# Tuning a nanobody against a head-tail connector protein

The target, a head-tail connector protein from Tissierellales (possibly one domain of it): MINLQETKEWLRVDYDEDDTQIQLLIDTAETYLRDSIDDFDIKLVNDKFKNKAKLVMLVLVTNWYDNREFTELNVDEKVRYTINSLIQQMKHGYYGDINE

The starting binder, a 119-residue nanobody: EVQLLESGGGLVQPGGSLRLSCAASGRIFPLLILAWFRQAPGKERELVSEIDRKGETKYADSVKGRFTISRDNSKNTLYLQMNSLKPEDTAVYYCNARLPVVGPKLDYWGQGTLVTVSS

Modelled complex:
Amino acid sequence: MINLQETKEWLRVDYDEDDTQIQLLIDTAETYLRDSIDDFDIKLVNDKFKNKAKLVMLVLVTNWYDNREFTELNVDEKVRYTINSLIQQMKHGYYGDINE
Amino acid sequence: EVQLLESGGGLVQPGGSLRLSCAASGRIFPLLILAWFRQAPGKERELVSEIDRKGETKYADSVKGRFTISRDNSKNTLYLQMNSLKPEDTAVYYCNARLPVVGPKLDYWGQGTLVTVSS
């Protein structure tokens, strides 16, 4: 979905010491979306869905990476609203006939 | 996908001990906030204990001093050591995992393991 290098570019991380943790966060974001959205893997073939998923993943990884303390997240309400909106679109939006 | 499976329940006399285990699948276990809940017959599910990824713990007043929650991230396993058991502890015990996330909340639940404390 998103790879380590593009994620590091998004985070503006130019060193390798956090690579294992960043990869864990990438995997976590994908797991979260797959578990939150029915038919995620089927919907993923649609480019509009895929682009939304990639953006959500990058935002989730950024939030976790900036809050590596990870007990409770320090959450900007604008970010929370945007992510909730995108996830609702991914759950309930039309992404073509999934029986193609 | 995170799947949780409890074990270690059984029948025990008052004053006895049991150790519950919850095996989790997936690579994200170290990121999860983990908890034990219990539900006695005819009662609502209640929080027993919680442990965050830093190892900080919380306990219900009714079990404080008797129960110890712990996690082993290398084995993807959550534990509950239950000592000095009372008949009031009789319940189905559920493993719970919660991902702290900026989006909608996501909880995972196990199927439960029965603990019976009876003479």
């Amino acid at each position: 979905m998103i790879n380590l290098q593009e994620t590091k570019e998004w985070l503006r991380v130019d060193y390798d010491e956090d690579d294992t943790q960043i990869q864990l966060l990438i995997d976590t974001a994908e797991t979260y979306l797959r578990d939150s959205i029915d038919d995620f893997d089927i919907k993923l073939v649609n480019d509009k869905f895929k682009n939304k998923a990639k953006l959500v993943m990058l935002v989730l990884v950024t939030n976790w990476y900036d809050n590596r303390e990870f007990t409770e997240l320090n959450v900007d309400e604008k970010v929370r609203y945007t992510i909730n909106s995108l996830i609702q679109q991914m759950k309930h939006g039309y992404y073509g006939d999934i029986n193609e | 996908e995170v799947q949780l499976l409890e074990s270690g329940g059984g029948l025990v006399q008052p004053g006895g001990s049991l150790r519950l285990s919850c095996a989790a699948s997936g690579r994200i276990f170290p990121l999860l906030i983990l908890a034990w809940f219990r539900q006695a017959p005819g009662k609502e599910r209640e929080l027993v204990s919680e442990i965050d990824r830093k190892g900080e713990t919380k306990y219900a007043d009714s079990v404080k001093g008797r129960f110890t929650i712990s996690r082993d991230n290398s084995k993807n396993t959550l534990y509950l050591q239950m000592n000095s058991l009372k008949p009031e502890d009789t319940a189905v015990y559920y493993c719970n995992a919660r991902l702290p996330v900026v989006g909608p909340k996501l909880d995972y639940w196990g199927q439960g393991t029965l603990v019976t404390v009876s003479s």

The site spanned a helical face of the target, including Thr28, Tyr32, Asp35, Trp64 and Ile83, and a neighboring loop around Phe70. The nanobody's CDR3 lay across the helices, CDR1 sat by Leu24 and Thr28, and CDR2 reached the loop. Numbering runs sequentially along each chain rather than following an antibody scheme.

Every structure and binding effect here was computed; nothing was measured. Each mutant was built on, and compared with, the best design so far: the baseline.

## CDR3 and its flanking contacts

The first mutant was Pro100→Gly/Val101→Arg. The binder's Pro100 had made a backbone hydrogen bond to the target's Trp64, while Val101 packed against that ring and Tyr32. This variant was predicted to bind far worse, and no reliable pose emerged. Glycine may have loosened the loop, and arginine is an awkward partner for a greasy surface.

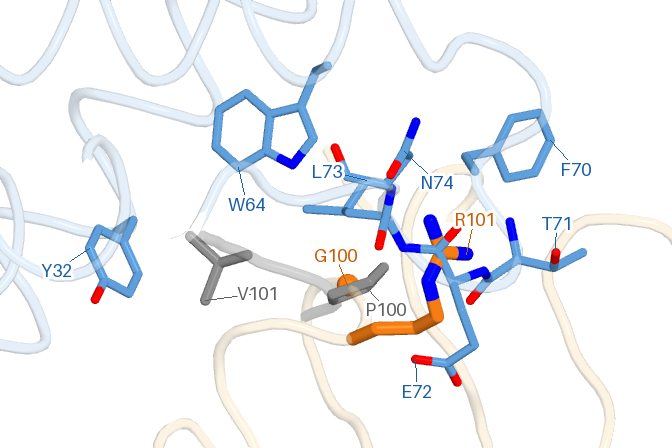
Val101→Arg/Pro100→Gly laid onto the baseline pose near the target's Tyr32 and Trp64, with old side chains gray, new ones orange and target residues blue. Each close-up shows one of several predicted models, with close polar atoms joined by dashes; only those that persist from model to model count as bonds in the text.

Arg53→Ser/Tyr108→Phe changed an arginine resting on the target's Phe70 and a tyrosine hydrogen-bonded to its Asp35. With both substitutions, the complex was expected to be much less stable. Its geometry was uncertain, but phenylalanine lacks the hydroxyl that probably served Asp35, and serine has little reach.

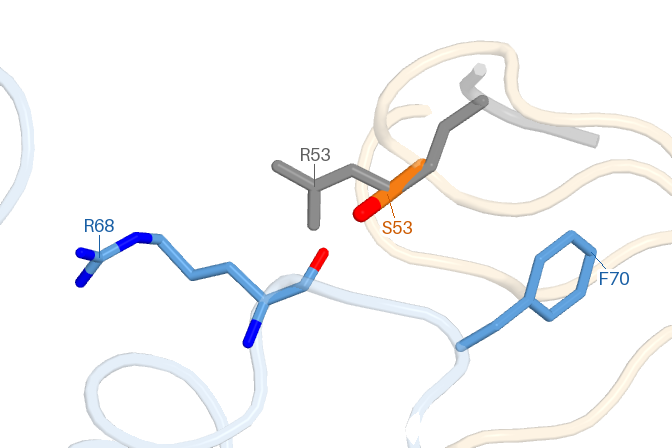
Arg53→Ser beside the target's Arg68 and Phe70.

In Gly103→Gln/Leu106→Ile/Tyr108→Thr, the glycine had only grazed the target around Tyr32 and Ile83, the leucine had packed on Tyr32 and Asp35, and the tyrosine had bonded to Asp35. The computed effect was to weaken binding greatly. The binder could not be placed with confidence; crowding at 103 or lost reach at 108 could have been responsible.

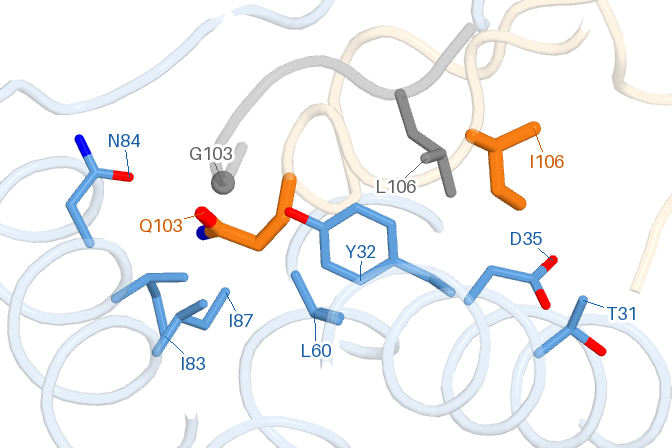
Gly103→Gln/Leu106→Ile laid onto the baseline pose near the target's Tyr32, Asp35 and Ile83.

Ile28→Pro/Arg53→Lys/Tyr108→Leu altered the residues touching the target's Thr28, Phe70 and Asp35, respectively. The mutant was modelled as a far poorer binder, again without a trustworthy pose. Proline could have distorted CDR1, and leucine has no side-chain donor to offer an aspartate.

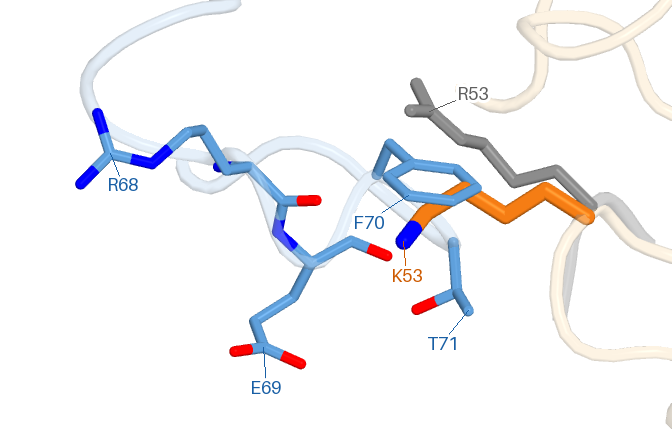
Arg53→Lys laid onto the baseline pose along the target's Arg68 to Thr71.

Arg53→Lys/Val101→Ile made conservative swaps at the contacts with the target's Phe70 and with its Tyr32 and Trp64. Given this pair, the predicted complex was far less stable. No dependable structure explained why, though lysine lacks arginine's flat guanidinium group and isoleucine needs more room than valine.

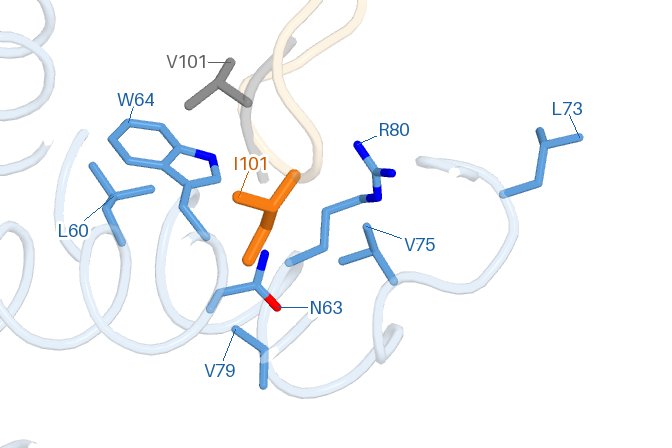
Val101→Ile near the target's Leu60, Trp64 and Leu73.

Pro100→Phe/Pro104→Arg replaced both CDR3 prolines. The former had bonded through its backbone to the target's Trp64; the latter had done so to Tyr32 and packed against Asn84 and Ile87. The exchange sharply weakened predicted binding and left the pose unresolved. Removing both rings may have cost the loop its shape.

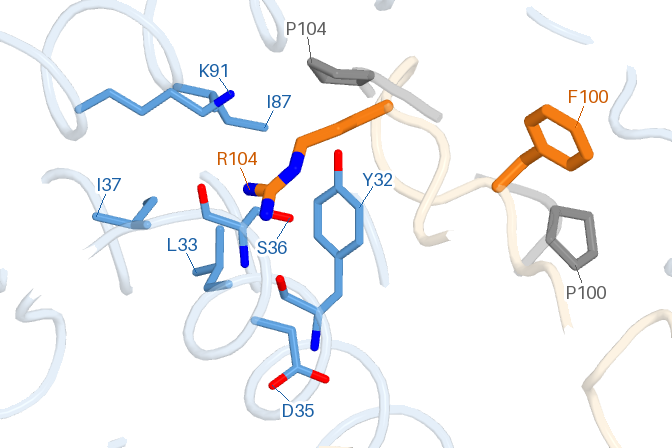
Pro104→Arg/Pro100→Phe laid onto the baseline pose, with the target's Tyr32, Asp35 and Ile87.

Gly103→Ile/Tyr108→Lys revisited the glycine skimming the target's helices and the tyrosine at its Asp35. This variant was expected to bind much worse, and its placement was unreliable. Lysine could in principle pair with aspartate, but it may not have replaced the ring's packing, or isoleucine may not have fitted at 103.

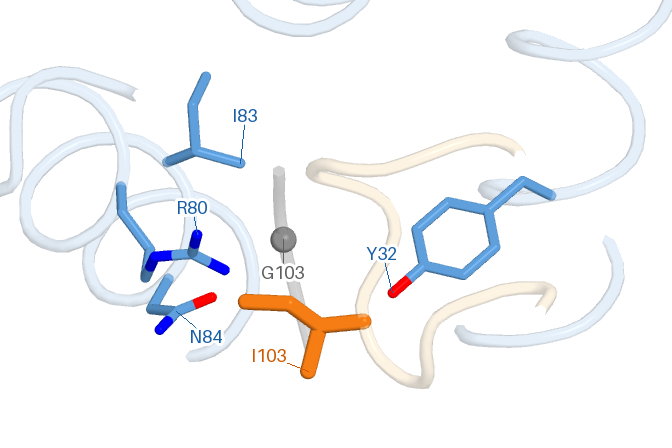
Gly103→Ile among the target's Tyr32, Arg80, Ile83 and Asn84.

## CDR1, CDR2 and the target's Phe70

Arg53→Leu/Pro100→Ser changed the binder's contact with the target's Phe70 and the residue bonded to its Trp64. The complex was computed to be about as stable as before. Leu53 still packed on Phe70, and Ser100 kept the backbone hydrogen bond, which evidently did not require proline. With no gain, the starting design remained the baseline.

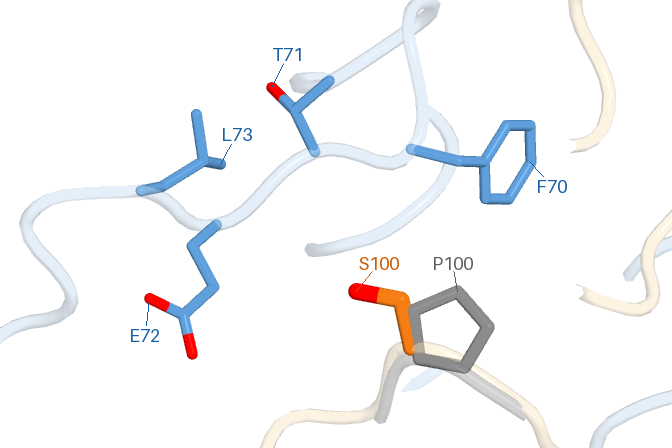
Pro100→Ser beside the target's Phe70 to Leu73.

Leu31→Met/Arg53→Ile involved a CDR1 leucine lying on the target's Leu24 and Thr28, along with the arginine on Phe70. Together they greatly strengthened predicted binding, and this mutant became the baseline. Met31 kept the leucine's partners and also reached Leu25, Trp64 and Phe70, while Ile53 stayed on Phe70. Nearby, the binder's Ile28 picked up the target's Asp27, and its Pro30 met Leu24. Methionine's long, flexible chain plausibly filled this hydrophobic patch better, although neither substitution was tested alone.

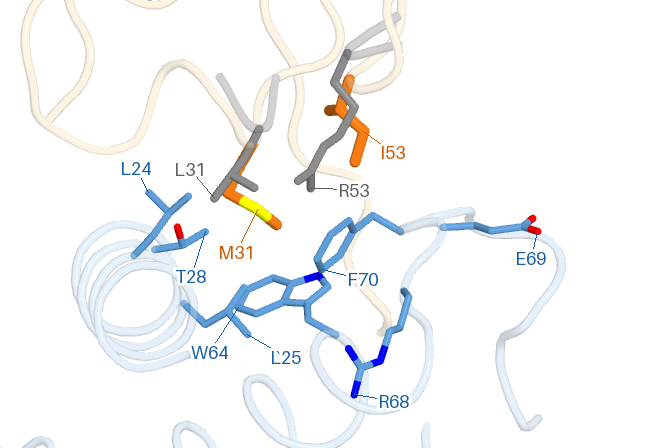
Leu31→Met/Arg53→Ile with the target's Leu24, Leu25, Thr28, Trp64 and Phe70.

## Along the target's Tyr32 and Trp64

In Ile53→Arg/Leu99→Tyr/Gly103→Arg, the outgoing isoleucine had touched the target's Phe70, the leucine its Thr28 and Tyr32, and the glycine very little. The variant was predicted to bind worse. Tyr99 added packing on Trp64 and a hydrogen bond to Tyr32's backbone, but Arg53 made only glancing contact and Arg103 landed against the target's Arg80. The binder's Val101 also lost Tyr32 and Trp64. Repulsion between Arg103 and Arg80 may have shifted CDR3.

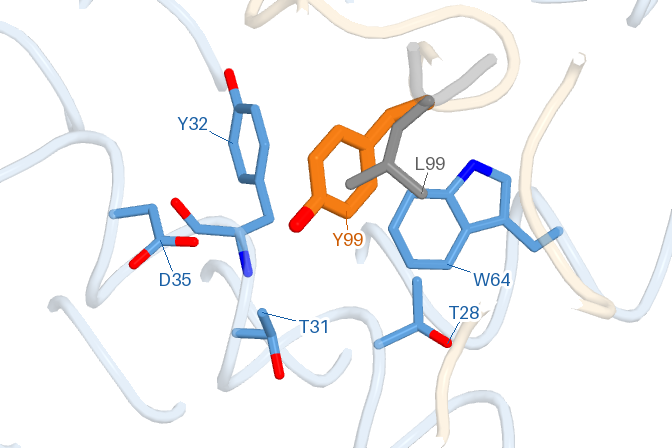
Leu99→Tyr near the target's Thr28, Tyr32 and Trp64.

Arg98→His/Leu106→Phe changed an arginine that, in this baseline, formed a salt bridge with the target's Glu72, and a leucine packed on Tyr32 and Asp35. With these in place, the modelled complex was much less stable. Phe106 kept the leucine's contacts and added Ser36, but His98 had no steady partner. Histidine, shorter and mostly neutral, probably could not sustain the bridge, though the larger ring at 106 may also have hurt.

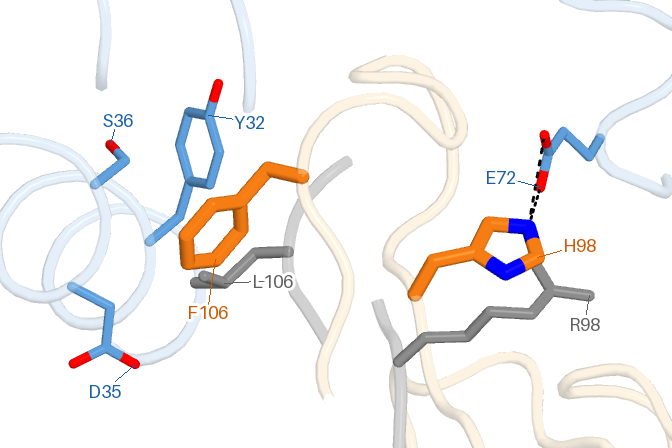
Leu106→Phe/Arg98→His with the target's Tyr32, Asp35, Ser36 and Glu72.

Ile33→Val/Pro100→Trp/Gly103→Arg combined a position with no lasting target contact, the proline bonded to the target's Trp64, and the glycine near its Tyr32. The computed result was a large loss of binding. Val33 stayed out of contact, Trp100 only brushed Leu73 and Asn74 without the Trp64 bond, and Arg103 hardly met Tyr32. The binder's Met31 also lost Leu25 and Trp64, suggesting that the whole nanobody had shifted, perhaps to accommodate bulk at 103.

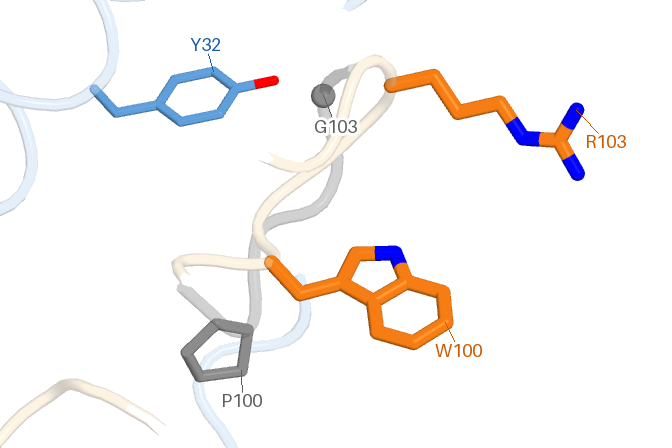
Pro100→Trp/Gly103→Arg near the target's Tyr32, with the old binder laid onto the new pose.

Ile28→Met/Val101→Ile altered an isoleucine packed on the target's Asp27, Thr28 and Thr31, and a valine against its Tyr32, Leu60 and Trp64. This mutant was expected to bind far worse. Ile101 retained the valine's partners, while Met28 lost Asp27; the binder's Pro30 and Leu106 also slipped off Leu24 and Asp35, respectively. Such modest changes did not fully explain the drop, but both mutants carrying Ile101 had fared badly, hinting at a tight fit there.

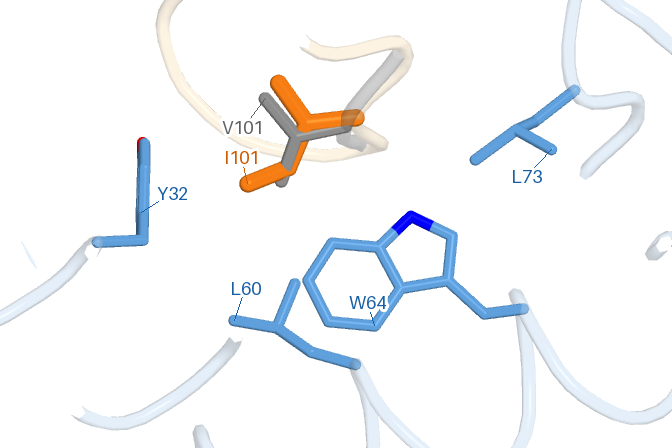
Val101→Ile against the target's Tyr32, Leu60 and Trp64.

Pro100→Phe/Val101→Tyr/Lys105→Asn replaced the proline and valine at the target's Trp64, plus a lysine in faint contact with its Glu72. Their predicted effect was to weaken binding severely. Phe100 packed on Leu73 but lacked the Trp64 bond, Tyr101 merely skimmed Val75 and Arg80, and Asn105 touched nothing consistently. Tyrosine was probably too large for the valine's seat.

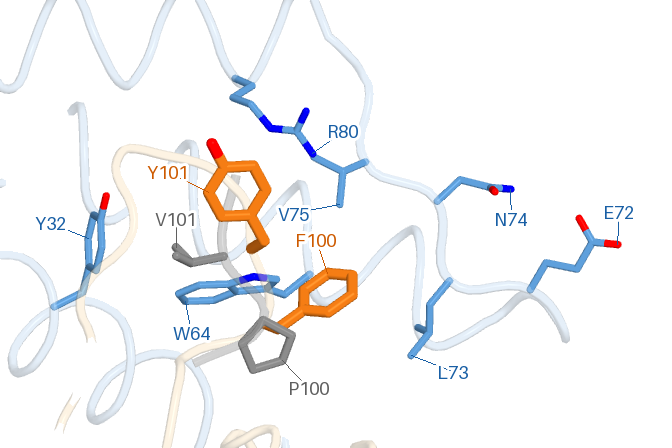
Val101→Tyr/Pro100→Phe with the target's Tyr32, Trp64, Leu73, Val75 and Arg80.

## Between the target's helices and loop

Ile53→Arg/Leu99→Tyr/Pro100→Trp changed the residues that had packed on the target's Phe70, packed on its Thr28 and Tyr32, and bonded to its Trp64. The variant was predicted to bind better and became the baseline.

Trp100 kept the backbone bond to Trp64, spread across Trp64, Asn67, Thr71, Glu72 and Leu73, and hydrogen-bonded to Thr71's backbone. Tyr99 bonded to the backbone of Tyr32, and Arg53 to that of Asn67, Arg68 and Phe70, although the binder's Met31 let go of Phe70. All three substitutions had appeared in poorer mutants, each time alongside Gly103→Arg. That arginine may have masked their value, or the three may have needed one another.

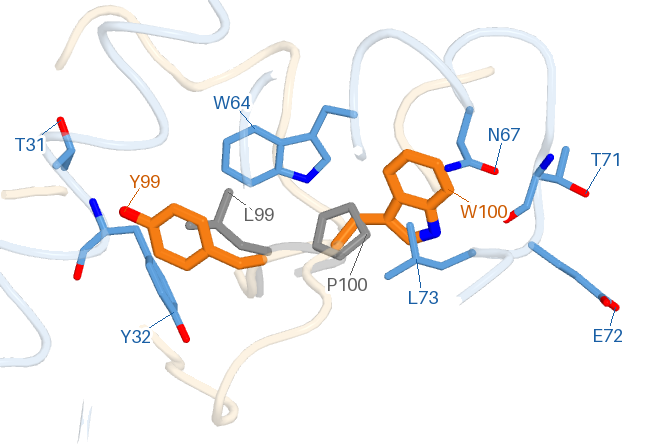
Pro100→Trp/Leu99→Tyr with the target's Tyr32, Trp64, Asn67 and Thr71 to Leu73.

Arg53→Lys/Tyr108→Lys substituted the arginine now bonded to the target's loop backbone and the tyrosine on its Asp35. With both lysines, the complex was expected to be far less stable, and no convincing pose was found. Lysine's amine probably could not span the backbone carbonyls as a guanidinium can, and once again the tyrosine at 108 was missing.

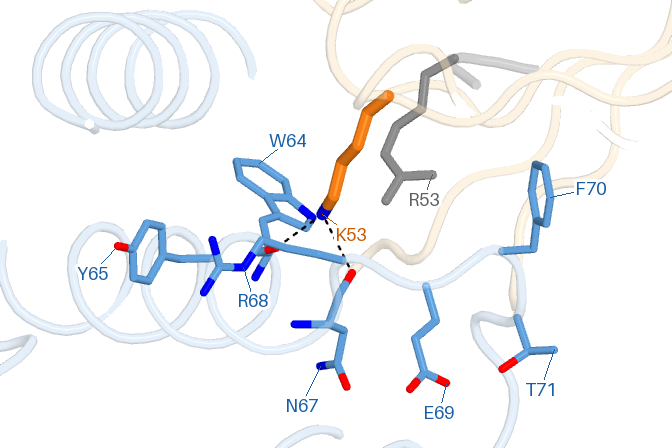
Arg53→Lys beside the target's Asn67, Arg68 and Phe70.

Tyr99→Leu/Pro104→Gln changed two residues hydrogen-bonded to the target's Tyr32; the tyrosine had also packed on Thr28 and Tyr32, and the proline on Ile87. The pair greatly weakened computed binding. Leu99 kept the packing without the bond, and Gln104 only grazed Tyr32. Farther away, the binder's Met31 lost Trp64, and its Arg53 traded Asn67 and Arg68 for Thr71. Since leucine had served at 99 in earlier baselines, losing the proline was the likelier main cause.

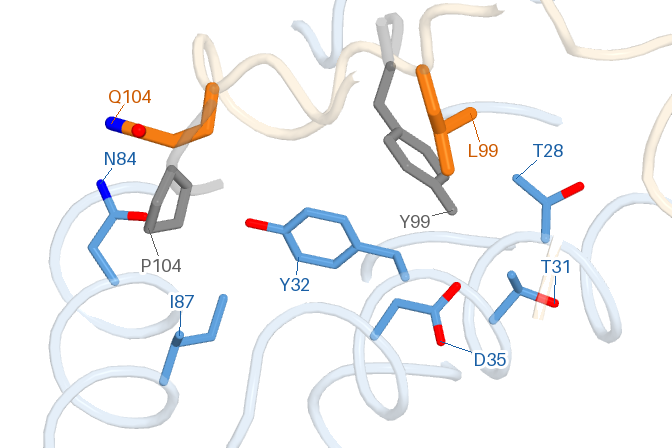
Tyr99→Leu/Pro104→Gln with the target's Thr28, Tyr32 and Ile87.

Met31→Asn/Tyr99→Leu/Trp100→Val replaced the methionine on the target's Leu24, Leu25, Thr28 and Trp64, the tyrosine bonded to its Tyr32, and the tryptophan spanning Trp64 and the loop. The mutant was modelled as binding far worse. Asn31 gained Leu73 and a hydrogen bond to Thr28 but lost Leu25 and Trp64. Leu99 lacked the Tyr32 bond, and Val100 scarcely reached Leu73. The new polar contact apparently could not repay so much lost packing.

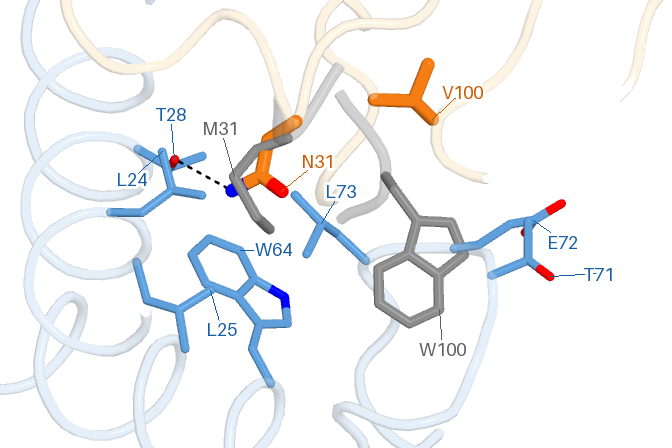
Trp100→Val/Met31→Asn with the target's Leu25, Thr28, Trp64 and Leu73.

## The whole interface

The best design carried Leu31→Met/Leu99→Tyr/Pro100→Trp, with the original arginine restored at 53. It was predicted to bind far better than the starting nanobody, with a confidently modelled interface.

Its sequence: EVQLLESGGGLVQPGGSLRLSCAASGRIFPMLILAWFRQAPGKERELVSEIDRKGETKYADSVKGRFTISRDNSKNTLYLQMNSLKPEDTAVYYCNARYWVVGPKLDYWGQGTLVTVSS

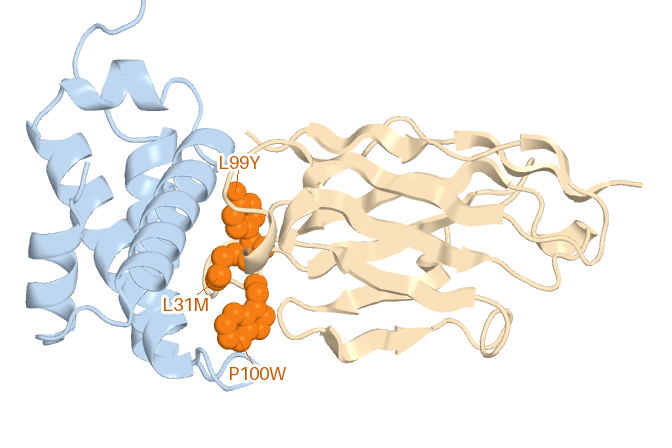
The final complex, with the target pale blue, the binder pale orange and side chains that differ from the start as orange spheres.

The predictions favored hydrophobic coverage of the target's Thr28, Tyr32 and Trp64, secured by hydrogen bonds to its backbone. On the binder, that meant flexible methionine at 31, tyrosine at 99 and broad tryptophan at 100, bridging helix and loop. Position 53 tolerated leucine or isoleucine against the target's Phe70, but arginine bonded to the loop backbone once Tyr99 and Trp100 were both present.

They also favored keeping the binder's compact valine at 101, glycine at 103 and proline at 104, with Ile28 and Leu106 packing at the margins and Tyr108 offering a ring and hydroxyl to the target's Asp35. The binder's Arg27, paired with the target's Asp27, and Val102, resting on Val75 and Ile83, were never varied.

The changes to avoid, by these predictions, were extra bulk at 101 or 103, particularly positive charge near the target's Arg80, along with lysine at 53, histidine at 98 and any tested replacement of Pro104 or Tyr108. Because every mutant combined substitutions, these preferences remain inferences rather than isolated effects.